An arginine near the start of a helix marked this site, with a second arginine beside it and a stretch rich in glutamates just beyond. The target was a LuxR family transcriptional regulator from Nocardioides, possibly a single domain of it, and the binder was an antibody Fv.

Target sequence: MTLAISEPRAHLPVRRLDRLSRRELEVLELIAEGFSNAAIAAELYVAGKTVETVCSNIFRKLELHPSDHVNRRVLAVLVLLRETAS

Starting design: VH: EVQLVESGGGLVQPGRSLRLSCTASGFTPRINIISWVRQAPGKGLEWVAEIIIIGGKKYTEYAESVKGRFTISRDDSKSIVYLQMNSLRTEDTALYYCTRLTFRPARNPEEKDQAGMVWGKGTTVTVSS VL: DIQMTQSPSSVSASVGDRVTITCRASQSVGIDLNWYQQKPGKAPKLLIYAASNLQSGVPSRFSGSGSGTDFTLTISSLQPEDFASYFCQQVDRSPMTFGGGTKVEME

A model of the two together, with the target as the first chain:
């Protein structure tokens, strides 16, 4: 059990973006530019299935779960914008 | 075409400092990961440090073996990445490469040769008494 | 840290042989695995990126496969210029660790 989770810290730099791989960060940047999954696959020279998997991993790592009430792509972009603002 | 040119290597005594430079040129995709990778004589490759720009902000990471001693930085006005190496040890002796990683190949065929990873030719650092 | 275990450490082969080199990651790296060729005194040269994408200008006798933890570089018919060392590198997350290398030598 990690006691560090329970200790308050004034400047703990916990960012959800730190959980993303470098490819996931690149894909998230392309999502933020408004690219469709097909456009992302073309831009990165990878299969469309690979882009789908990367997107699923982004959502999982950012703790963005499927829901009828939210758009996970929009929420992921908001995480990017909030965590790179300052 | 992306080219990486390292400079600043040399012979220094343990405990001293040295600053390496990497000059990058060519068109830059939105995310570029600039890293230093070193290779000790007769040894394999070791990732040392990286600097990345995400959403306009700079982020850095370091290998545990150099954390607290080395600092990577970038001068955007001159397209130069630096590696400041303080408190040098004999085990830091290596050929130091500047590298650029991107996941976004260029849009035309001639720029496609720069997809993935680009390596400089390296600069030698020797730390010896 | 993700450890990259590369095998074999060396192989003796003749021109025309099929050579297979493997890398195993201690954790999944998706497709973010590069292969490099390095000759003595030279910088590494990118052969394969994203596990299977052949870098422009690299001969088609080189191919890469795999995803997750297990990756393979194959040289279908070894040529004289292919005697060199080969390294894998995961580029999924920092530190972007390398395999220990495979030296391909003339038999």
């Amino acid at each position: 059990m990690t006691l560090a989770i329970s200790e308050p810290r004034a400047h703990l730099p916990v960012r959800r973006l730190d959980r993303l791989s470098r490819r996931e960060l690149e894909v998230l940047e392309l999502i933020a530019e408004g690219f469709s999954n097909a456009a992302i696959a073309a831009e990165l020279y990878v299969a469309g299935k690979t882009v789908e998997t990367v997107c699923s991993n982004i959502f999982r790592k950012l703790e963005l779960h499927p829901s009828d009430h939210v758009n996970r792509r929009v929420l992921a972009v908001l995480v990017l914008l909030r965590e790179t603002a300052s | 075409e992306v080219q990486l040119v390292e400079s600043g290597g040399g012979l220094v005594q343990p405990g001293r400092s040295l600053r390496l430079s990497c000059t990058a040129s060519g068109f830059t995709p939105r995310i570029n990961i600039i890293s230093w990778v070193r290779q000790a004589p007769g040894k394999g490759l070791e990732w040392v440090a990286e600097i990345i720009i995400i959403g306009g902000k700079k982020y850095t990471e370091y290998a545990e073996s150099v954390k607290g001693r080395f600092t990577i930085s970038r001068d955007d006005s001159k397209s130069i990445v630096y590696l400041q190496m303080n408190s040098l040890r004999t085990e830091d002796t290596a050929l130091y490469y500047c590298t650029r990683l991107t996941f976004r190949p260029a849009r035309n065929p001639e720029e496609k040769d720069q997809a993935g990873m680009v390596w400089g030719k390296g600069t030698t650092v020797t730390v010896s008494s | 840290d993700i450890q990259m275990t590369q095998s074999p450490s060396s192989v003796s082969a003749s021109v025309g042989d099929r050579v297979t080199i493997t890398c195993r990651a201690s954790q999944s790296v998706g497709i973010d695995l590069n292969w490099y060729q390095q000759k003595p005194g030279k910088a590494p040269k990118l052969l394969i990126y994203a596990a299977s994408n052949l870098q422009s200008g690299v001969p088609s006798r080189f191919s890469g496969s795999g995803s997750g933890t297990d990756f393979t570089l194959t040289i279908s018919s070894l040529q004289p210029e292919d005697f060199a060392s080969y390294f894998c590198q995961q580029v999924d997350r920092s530190p972007m660790t390398f395999g220990g290398g495979t030296k391909v030598e003339m038999e």

Every structure and outcome here was computed, and none came from a measurement. Binder residues carry H: or L: for the heavy or light chain, and target residues have no prefix. Numbering is sequential along each chain and follows no antibody scheme.

In the starting model, that first arginine, Arg22, formed a salt bridge with H:Glu50 and a hydrogen bond with L:Ser94, while H:Ile33, H:Phe103 and L:Met96 lay against it. Arg23 paired with L:Asp32.

## Trial 1: L:D92Y

L:D92Y replaced a CDR-L3 aspartate whose backbone was hydrogen-bonded to that of Arg22. The variant ranked far better and became the current lead. L:Tyr92 kept that bond, packed against Ser21 and hydrogen-bonded to Lys61. Its ring and hydroxyl probably reached surface that the short aspartate could not.

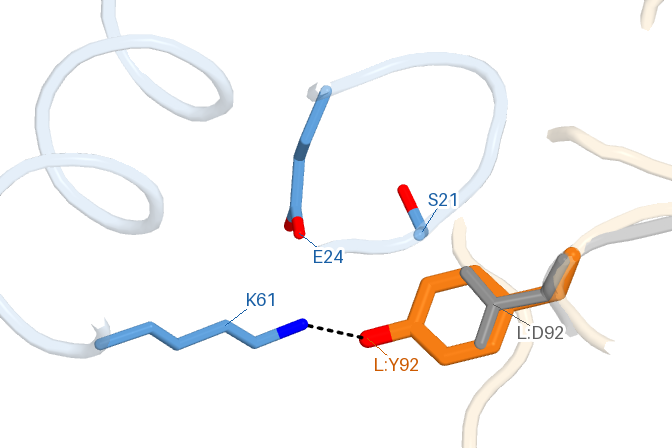
L:D92Y beside Ser21, Glu24 and Lys61, with the old side chain gray, the new one orange and target residues blue. Dashes in these pictures mark polar contacts in a single prediction; only those that persist from model to model count as bonds in the text.

## Trial 2: L:Y92V

L:Y92V put valine in place of the tyrosine touching Ser21, Arg22 and Lys61. This was computed to be strongly unfavorable, and tyrosine stayed. No reliable pose emerged. Valine lacks both ring and hydroxyl, and its branching may also have strained the loop.

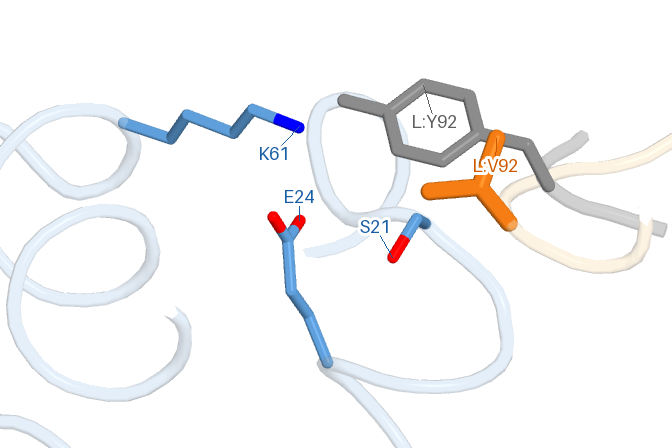
L:Y92V overlaid on the earlier pose, near Ser21, Glu24 and Lys61.

## Trial 3: H:E50Y

In CDR-H2, H:E50Y exchanged the salt-bridge partner of Arg22 for tyrosine. The design ranked far worse and was dropped. It could not be placed confidently, plausibly because a bulky neutral ring crowded the arginine and left its charge unpaired.

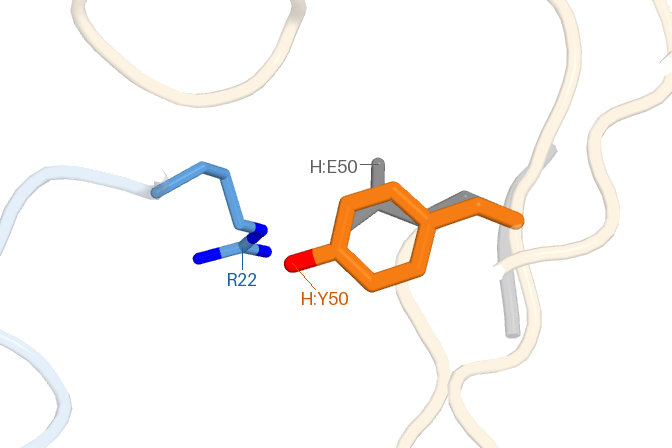
H:E50Y overlaid on the earlier pose, with Arg22.

## Trial 4: L:S94W

L:S94W changed the CDR-L3 serine that hydrogen-bonded to Arg22. It was predicted to impair binding severely, so serine remained. The pose was uncertain, but tryptophan may have been too large for the space beside Arg22.

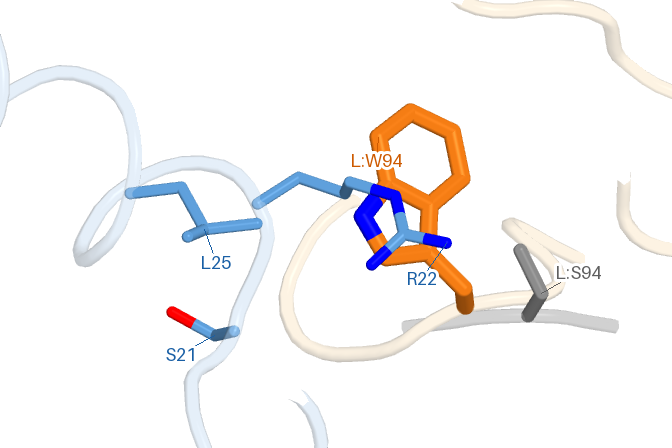
L:S94W overlaid on the earlier pose, near Ser21, Arg22 and Leu25.

## Trial 5: H:K57Q

H:K57Q altered a CDR-H2 lysine that rested against Thr84. The variant ranked worse and was not kept. Glutamine only grazed Thr84 and Ser86, suggesting that its shorter hydrocarbon stretch offered less packing surface.

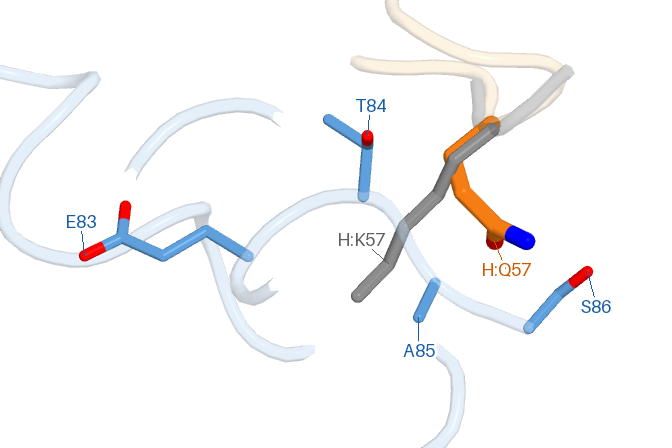
H:K57Q beside Glu83, Thr84, Ala85 and Ser86.

## Trial 6: H:Y59R/R104H/R107G

H:Y59R/R104H/R107G spanned two loops. In CDR-H2, H:Tyr59 lay against Arg15 and hydrogen-bonded to the Glu83 backbone. In CDR-H3, H:Arg104 paired with Glu26 and touched Glu43 and Leu44, while H:Arg107 paired with Glu43.

The combination was computed to be highly unfavorable and was discarded. No dependable pose was found. Losing two arginines facing acidic surface was a likely cause, though no mutation was isolated.

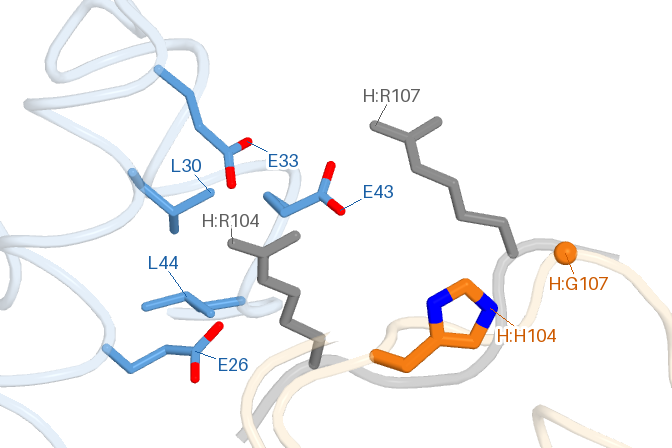
H:R104H/R107G overlaid on the earlier pose, near Glu26, Glu43 and Leu44.

## Trial 7: H:I31K/R104A/L:I31E

H:I31K/R104A/L:I31E put charges on two isoleucine positions and trimmed the arginine paired with Glu26. H:Ile31 in CDR-H1 had touched Glu26 and Glu29, and L:Ile31 in CDR-L1 had touched Arg23. The result ranked far worse, leaving the current lead in place. Its pose was unresolved. Both new charges looked complementary to the target, but apparently could not make up for the contacts removed.

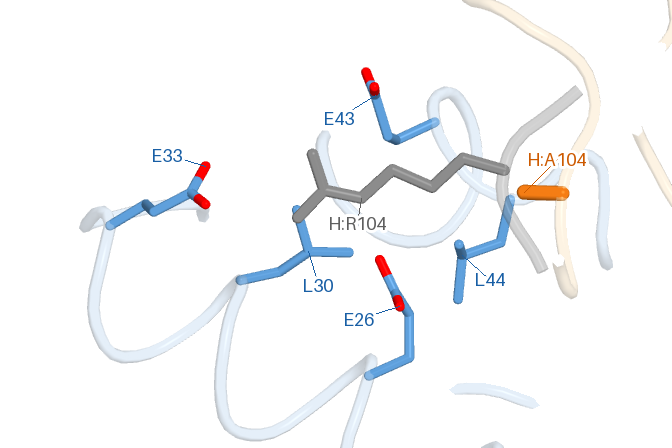
H:R104A overlaid on the earlier pose, near Glu26, Glu43 and Leu44.

## Trial 8: H:N32S/G55R/L:Y92D

H:N32S/G55R/L:Y92D changed a CDR-H1 asparagine with no lasting contact, a CDR-H2 glycine that brushed Glu29 and Thr84, and the tyrosine reaching Ser21 and Lys61. The variant ranked about level with the current lead, which was retained.

H:Arg55 formed a salt bridge with Glu29 and lay along Leu81 and Thr84. L:Asp92 kept only its backbone bond, H:Ser32 made no steady contact, and H:Arg104 lost Leu44. Since aspartate alone had ranked far below tyrosine at L:92, the heavy-chain mutations probably compensated, most plausibly through H:Arg55.

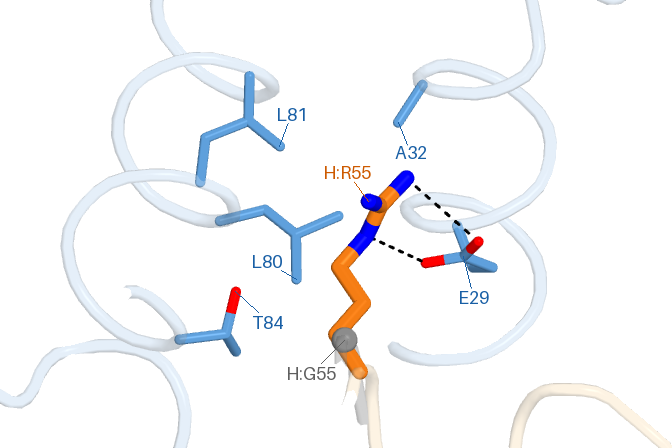
H:G55R beside Glu29, Leu81 and Thr84.

## Trial 9: H:R104P

H:R104P substituted proline for the arginine contacting Glu26, Glu43 and Leu44. Predicted binding was greatly impaired, and arginine stayed. With no trustworthy pose, the cause could only be inferred: proline lacks the charge and reach of arginine, and may also have reshaped CDR-H3.

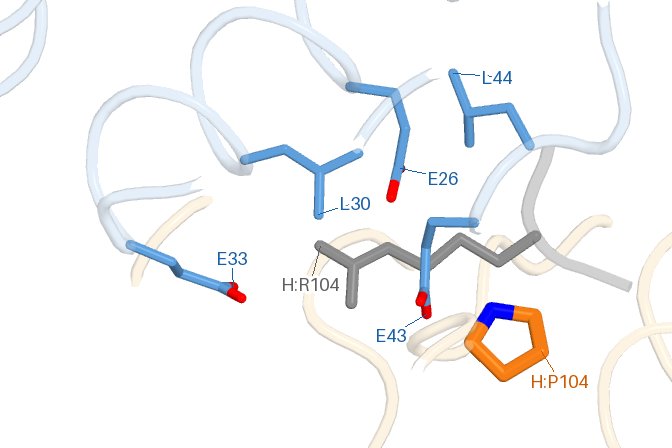
H:R104P overlaid on the earlier pose, near Glu26, Glu43 and Leu44.

## Trial 10: H:R30G

H:R30G removed a CDR-H1 side chain that packed against Glu33 and formed a salt bridge with it. This was predicted to improve binding, and the variant became the current lead. Glycine merely skimmed Glu26 and Glu29, but neighboring H:Ile31 gained a backbone hydrogen bond to Glu26. A more flexible loop may have settled into a position worth more than the salt bridge.

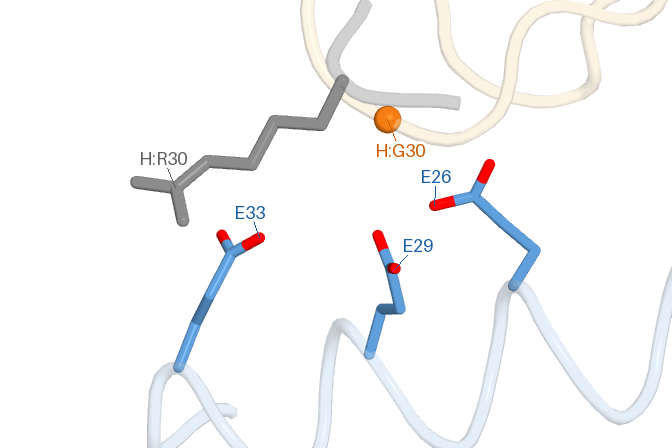
H:R30G beside Glu26, Glu29 and Glu33.

## Trial 11: H:K57L

H:K57L replaced the lysine on Thr84, which by now also hydrogen-bonded to the backbones of Glu83 and Ala85. The mutation was computed to be roughly neutral and was not carried forward. Leucine lost those bonds but packed against Arg15 and Thr84. Taken with the glutamine result, this suggested that packing mattered more here than charge.

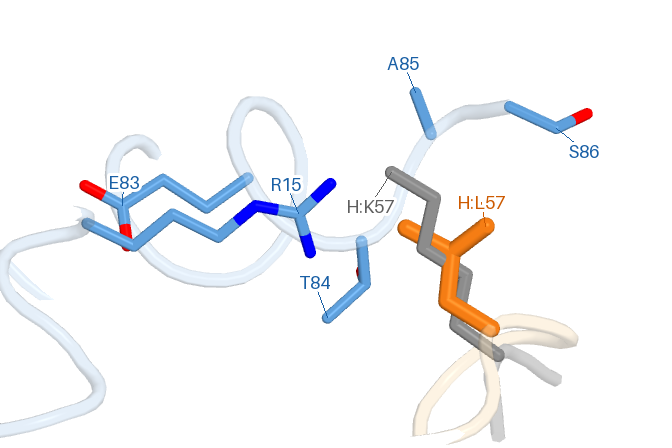
H:K57L beside Arg15, Glu83, Thr84 and Ala85.

## Trial 12: L:I31E/D32Q/N53Y

L:I31E/D32Q/N53Y altered CDR-L1 and CDR-L2. L:Ile31 had touched Arg23, Val46 and Thr50, L:Asp32 had paired with Arg23, and L:Asn53 had hydrogen-bonded to the Tyr45 backbone. The design ranked far worse and was set aside. It had no well-defined pose. Moving the negative charge along the loop may have served Arg23 poorly, but any of the three mutations could have contributed.

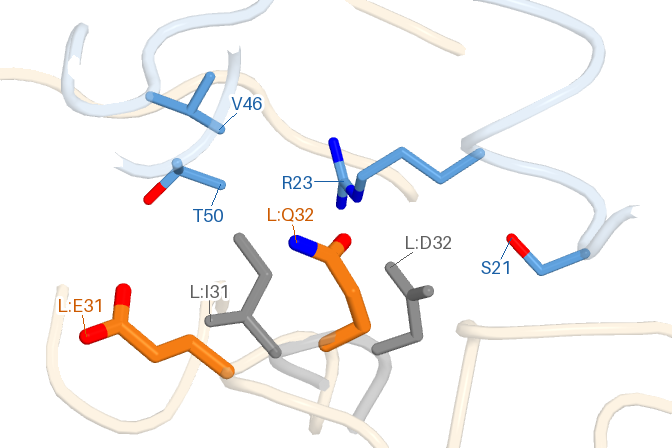
L:I31E/D32Q overlaid on the earlier pose, near Arg23, Val46 and Thr50.

## Trial 13: H:I31L/L:Y92W/S94Y

H:I31L/L:Y92W/S94Y changed the isoleucine on Leu25, Glu26 and Glu29, the tyrosine on Ser21, Arg22 and Lys61, and the serine bonded to Arg22. Together they were computed to be strongly unfavorable, and none was kept.

The binder adopted a different pose, with H:Leu31 against Val77 and Leu81, L:Trp92 against Arg16 and L:Tyr94 against Leu78. A ring at L:94 may again have disrupted the fit around Arg22, though its effect could not be separated.

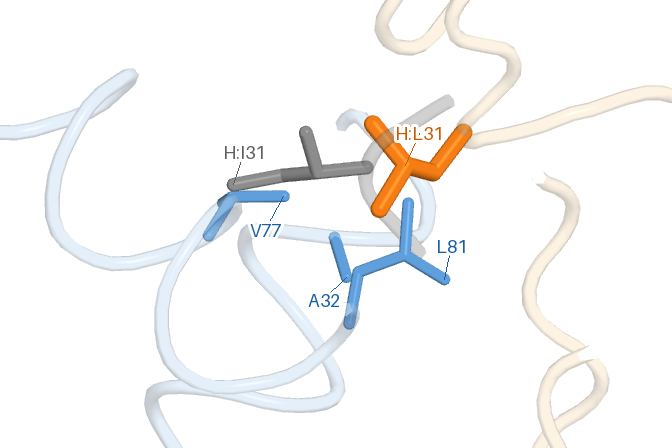
H:I31L with the old binder overlaid on the new pose, near Ala32, Val77 and Leu81.

## Trial 14: H:G55R/Y59T/R107P

H:G55R/Y59T/R107P replaced the glycine near Glu29 and Thr84, the tyrosine contacting Arg15 and Glu83, and the arginine paired with Glu43. The variant ranked better and became the current lead.

H:Arg55 again paired with Glu29 and packed against Leu81 and Thr84, while H:Thr59 and H:Pro107 made no persistent contact. Arginine's charged tip and hydrocarbon stem seemed suited to this mixed patch, although the gain belonged to the three mutations together.

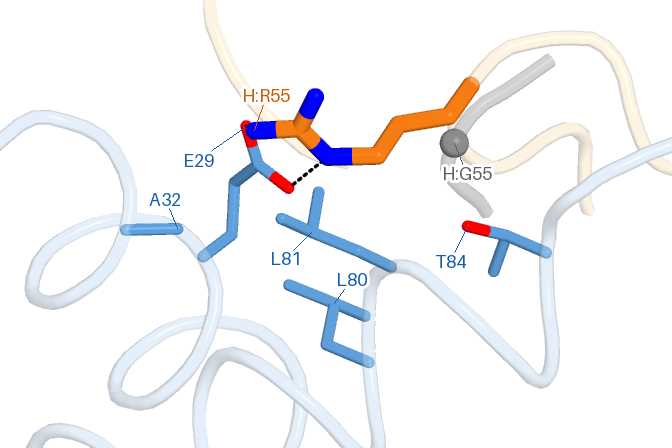
H:G55R with Glu29, Ala32, Leu80, Leu81 and Thr84.

## Trial 15: H:R104P/P105R/L:D32E

H:R104P/P105R/L:D32E swapped two CDR-H3 neighbors and lengthened the acid paired with Arg23. H:Arg104 had bridged Glu26 and Glu33 while touching Leu30, Glu43 and Leu44, and H:Pro105 had rested on Tyr45. The set was predicted to impair binding sharply and was rejected. No convincing pose remained. Net charge was unchanged, so charge placement or loop shape probably mattered.

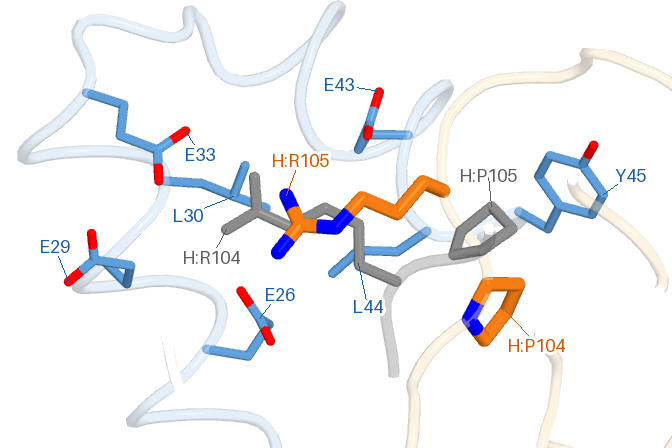
H:R104P/P105R overlaid on the earlier pose, near Glu26, Glu33, Leu44 and Tyr45.

## Trial 16: H:I31R/R55T/L:M96W

H:I31R/R55T/L:M96W changed the isoleucine on Leu25 and Glu26, the arginine paired with Glu29, and the CDR-L3 methionine against Arg22. This design ranked far worse, and the current lead stood. The pose was too uncertain to assign a cause, though crowding at Arg22 and loss of the Glu29 salt bridge were both plausible.

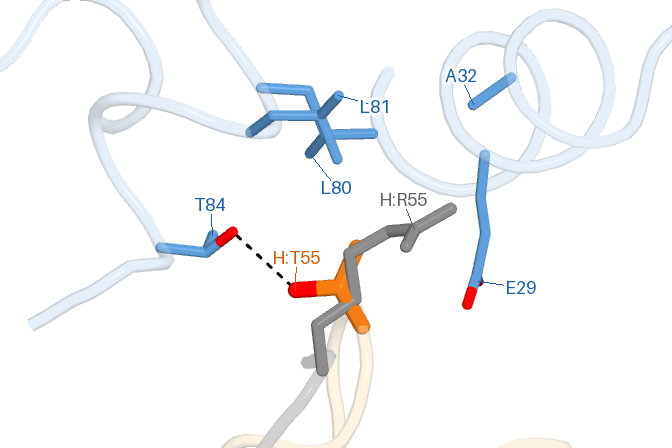
H:R55T beside Glu29, Leu81 and Thr84.

## The final design and the target's preferences

The best design came from trial 14. It carried H:R30G/G55R/Y59T/R107P and L:D92Y, ranked far better than the start, and had a confidently predicted interface.

Final design: VH: EVQLVESGGGLVQPGRSLRLSCTASGFTPGINIISWVRQAPGKGLEWVAEIIIIRGKKTTEYAESVKGRFTISRDDSKSIVYLQMNSLRTEDTALYYCTRLTFRPAPNPEEKDQAGMVWGKGTTVTVSS VL: DIQMTQSPSSVSASVGDRVTITCRASQSVGIDLNWYQQKPGKAPKLLIYAASNLQSGVPSRFSGSGSGTDFTLTISSLQPEDFASYFCQQVYRSPMTFGGGTKVEME

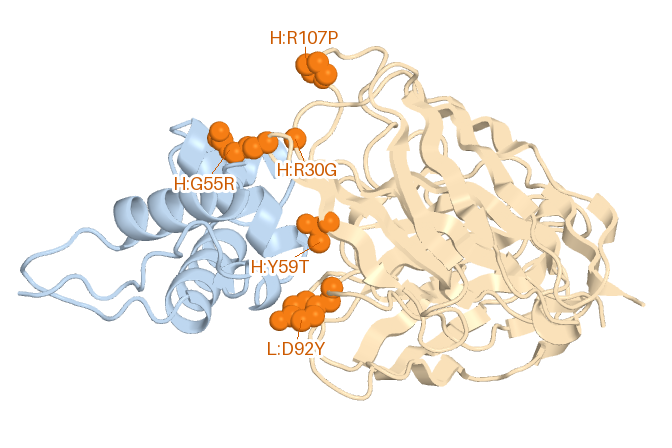
The final complex, with the target pale blue, the binder pale orange and side chains that differ from the start as orange spheres.

The predictions favored a close-fitting enclosure for Arg22: an acid at H:50, a small hydrogen-bonding residue at L:94, and nonpolar walls from H:Ile33, H:Ile52, H:Phe103 and L:Met96. Beside it, tyrosine at L:92 reached Ser21 and Lys61. Arg23 was met by L:Asp32 and L:Ile31, although these were only varied alongside other positions.

On the acidic surface, the best model placed arginines where they could both pair and pack, with H:Arg104 at Glu26 and Glu33 and H:Arg55 at Glu29. Glycine was preferred to arginine at H:30, next to the contacts of H:Ile31 with Leu25 and Glu26, so not every salt bridge was worth keeping. At H:57, either lysine or leucine supplied packing against Thr84.

The predictions disfavored aromatic rings at H:50 or L:94, valine or aspartate at L:92, glutamine at H:57, and every variant that replaced H:Arg104.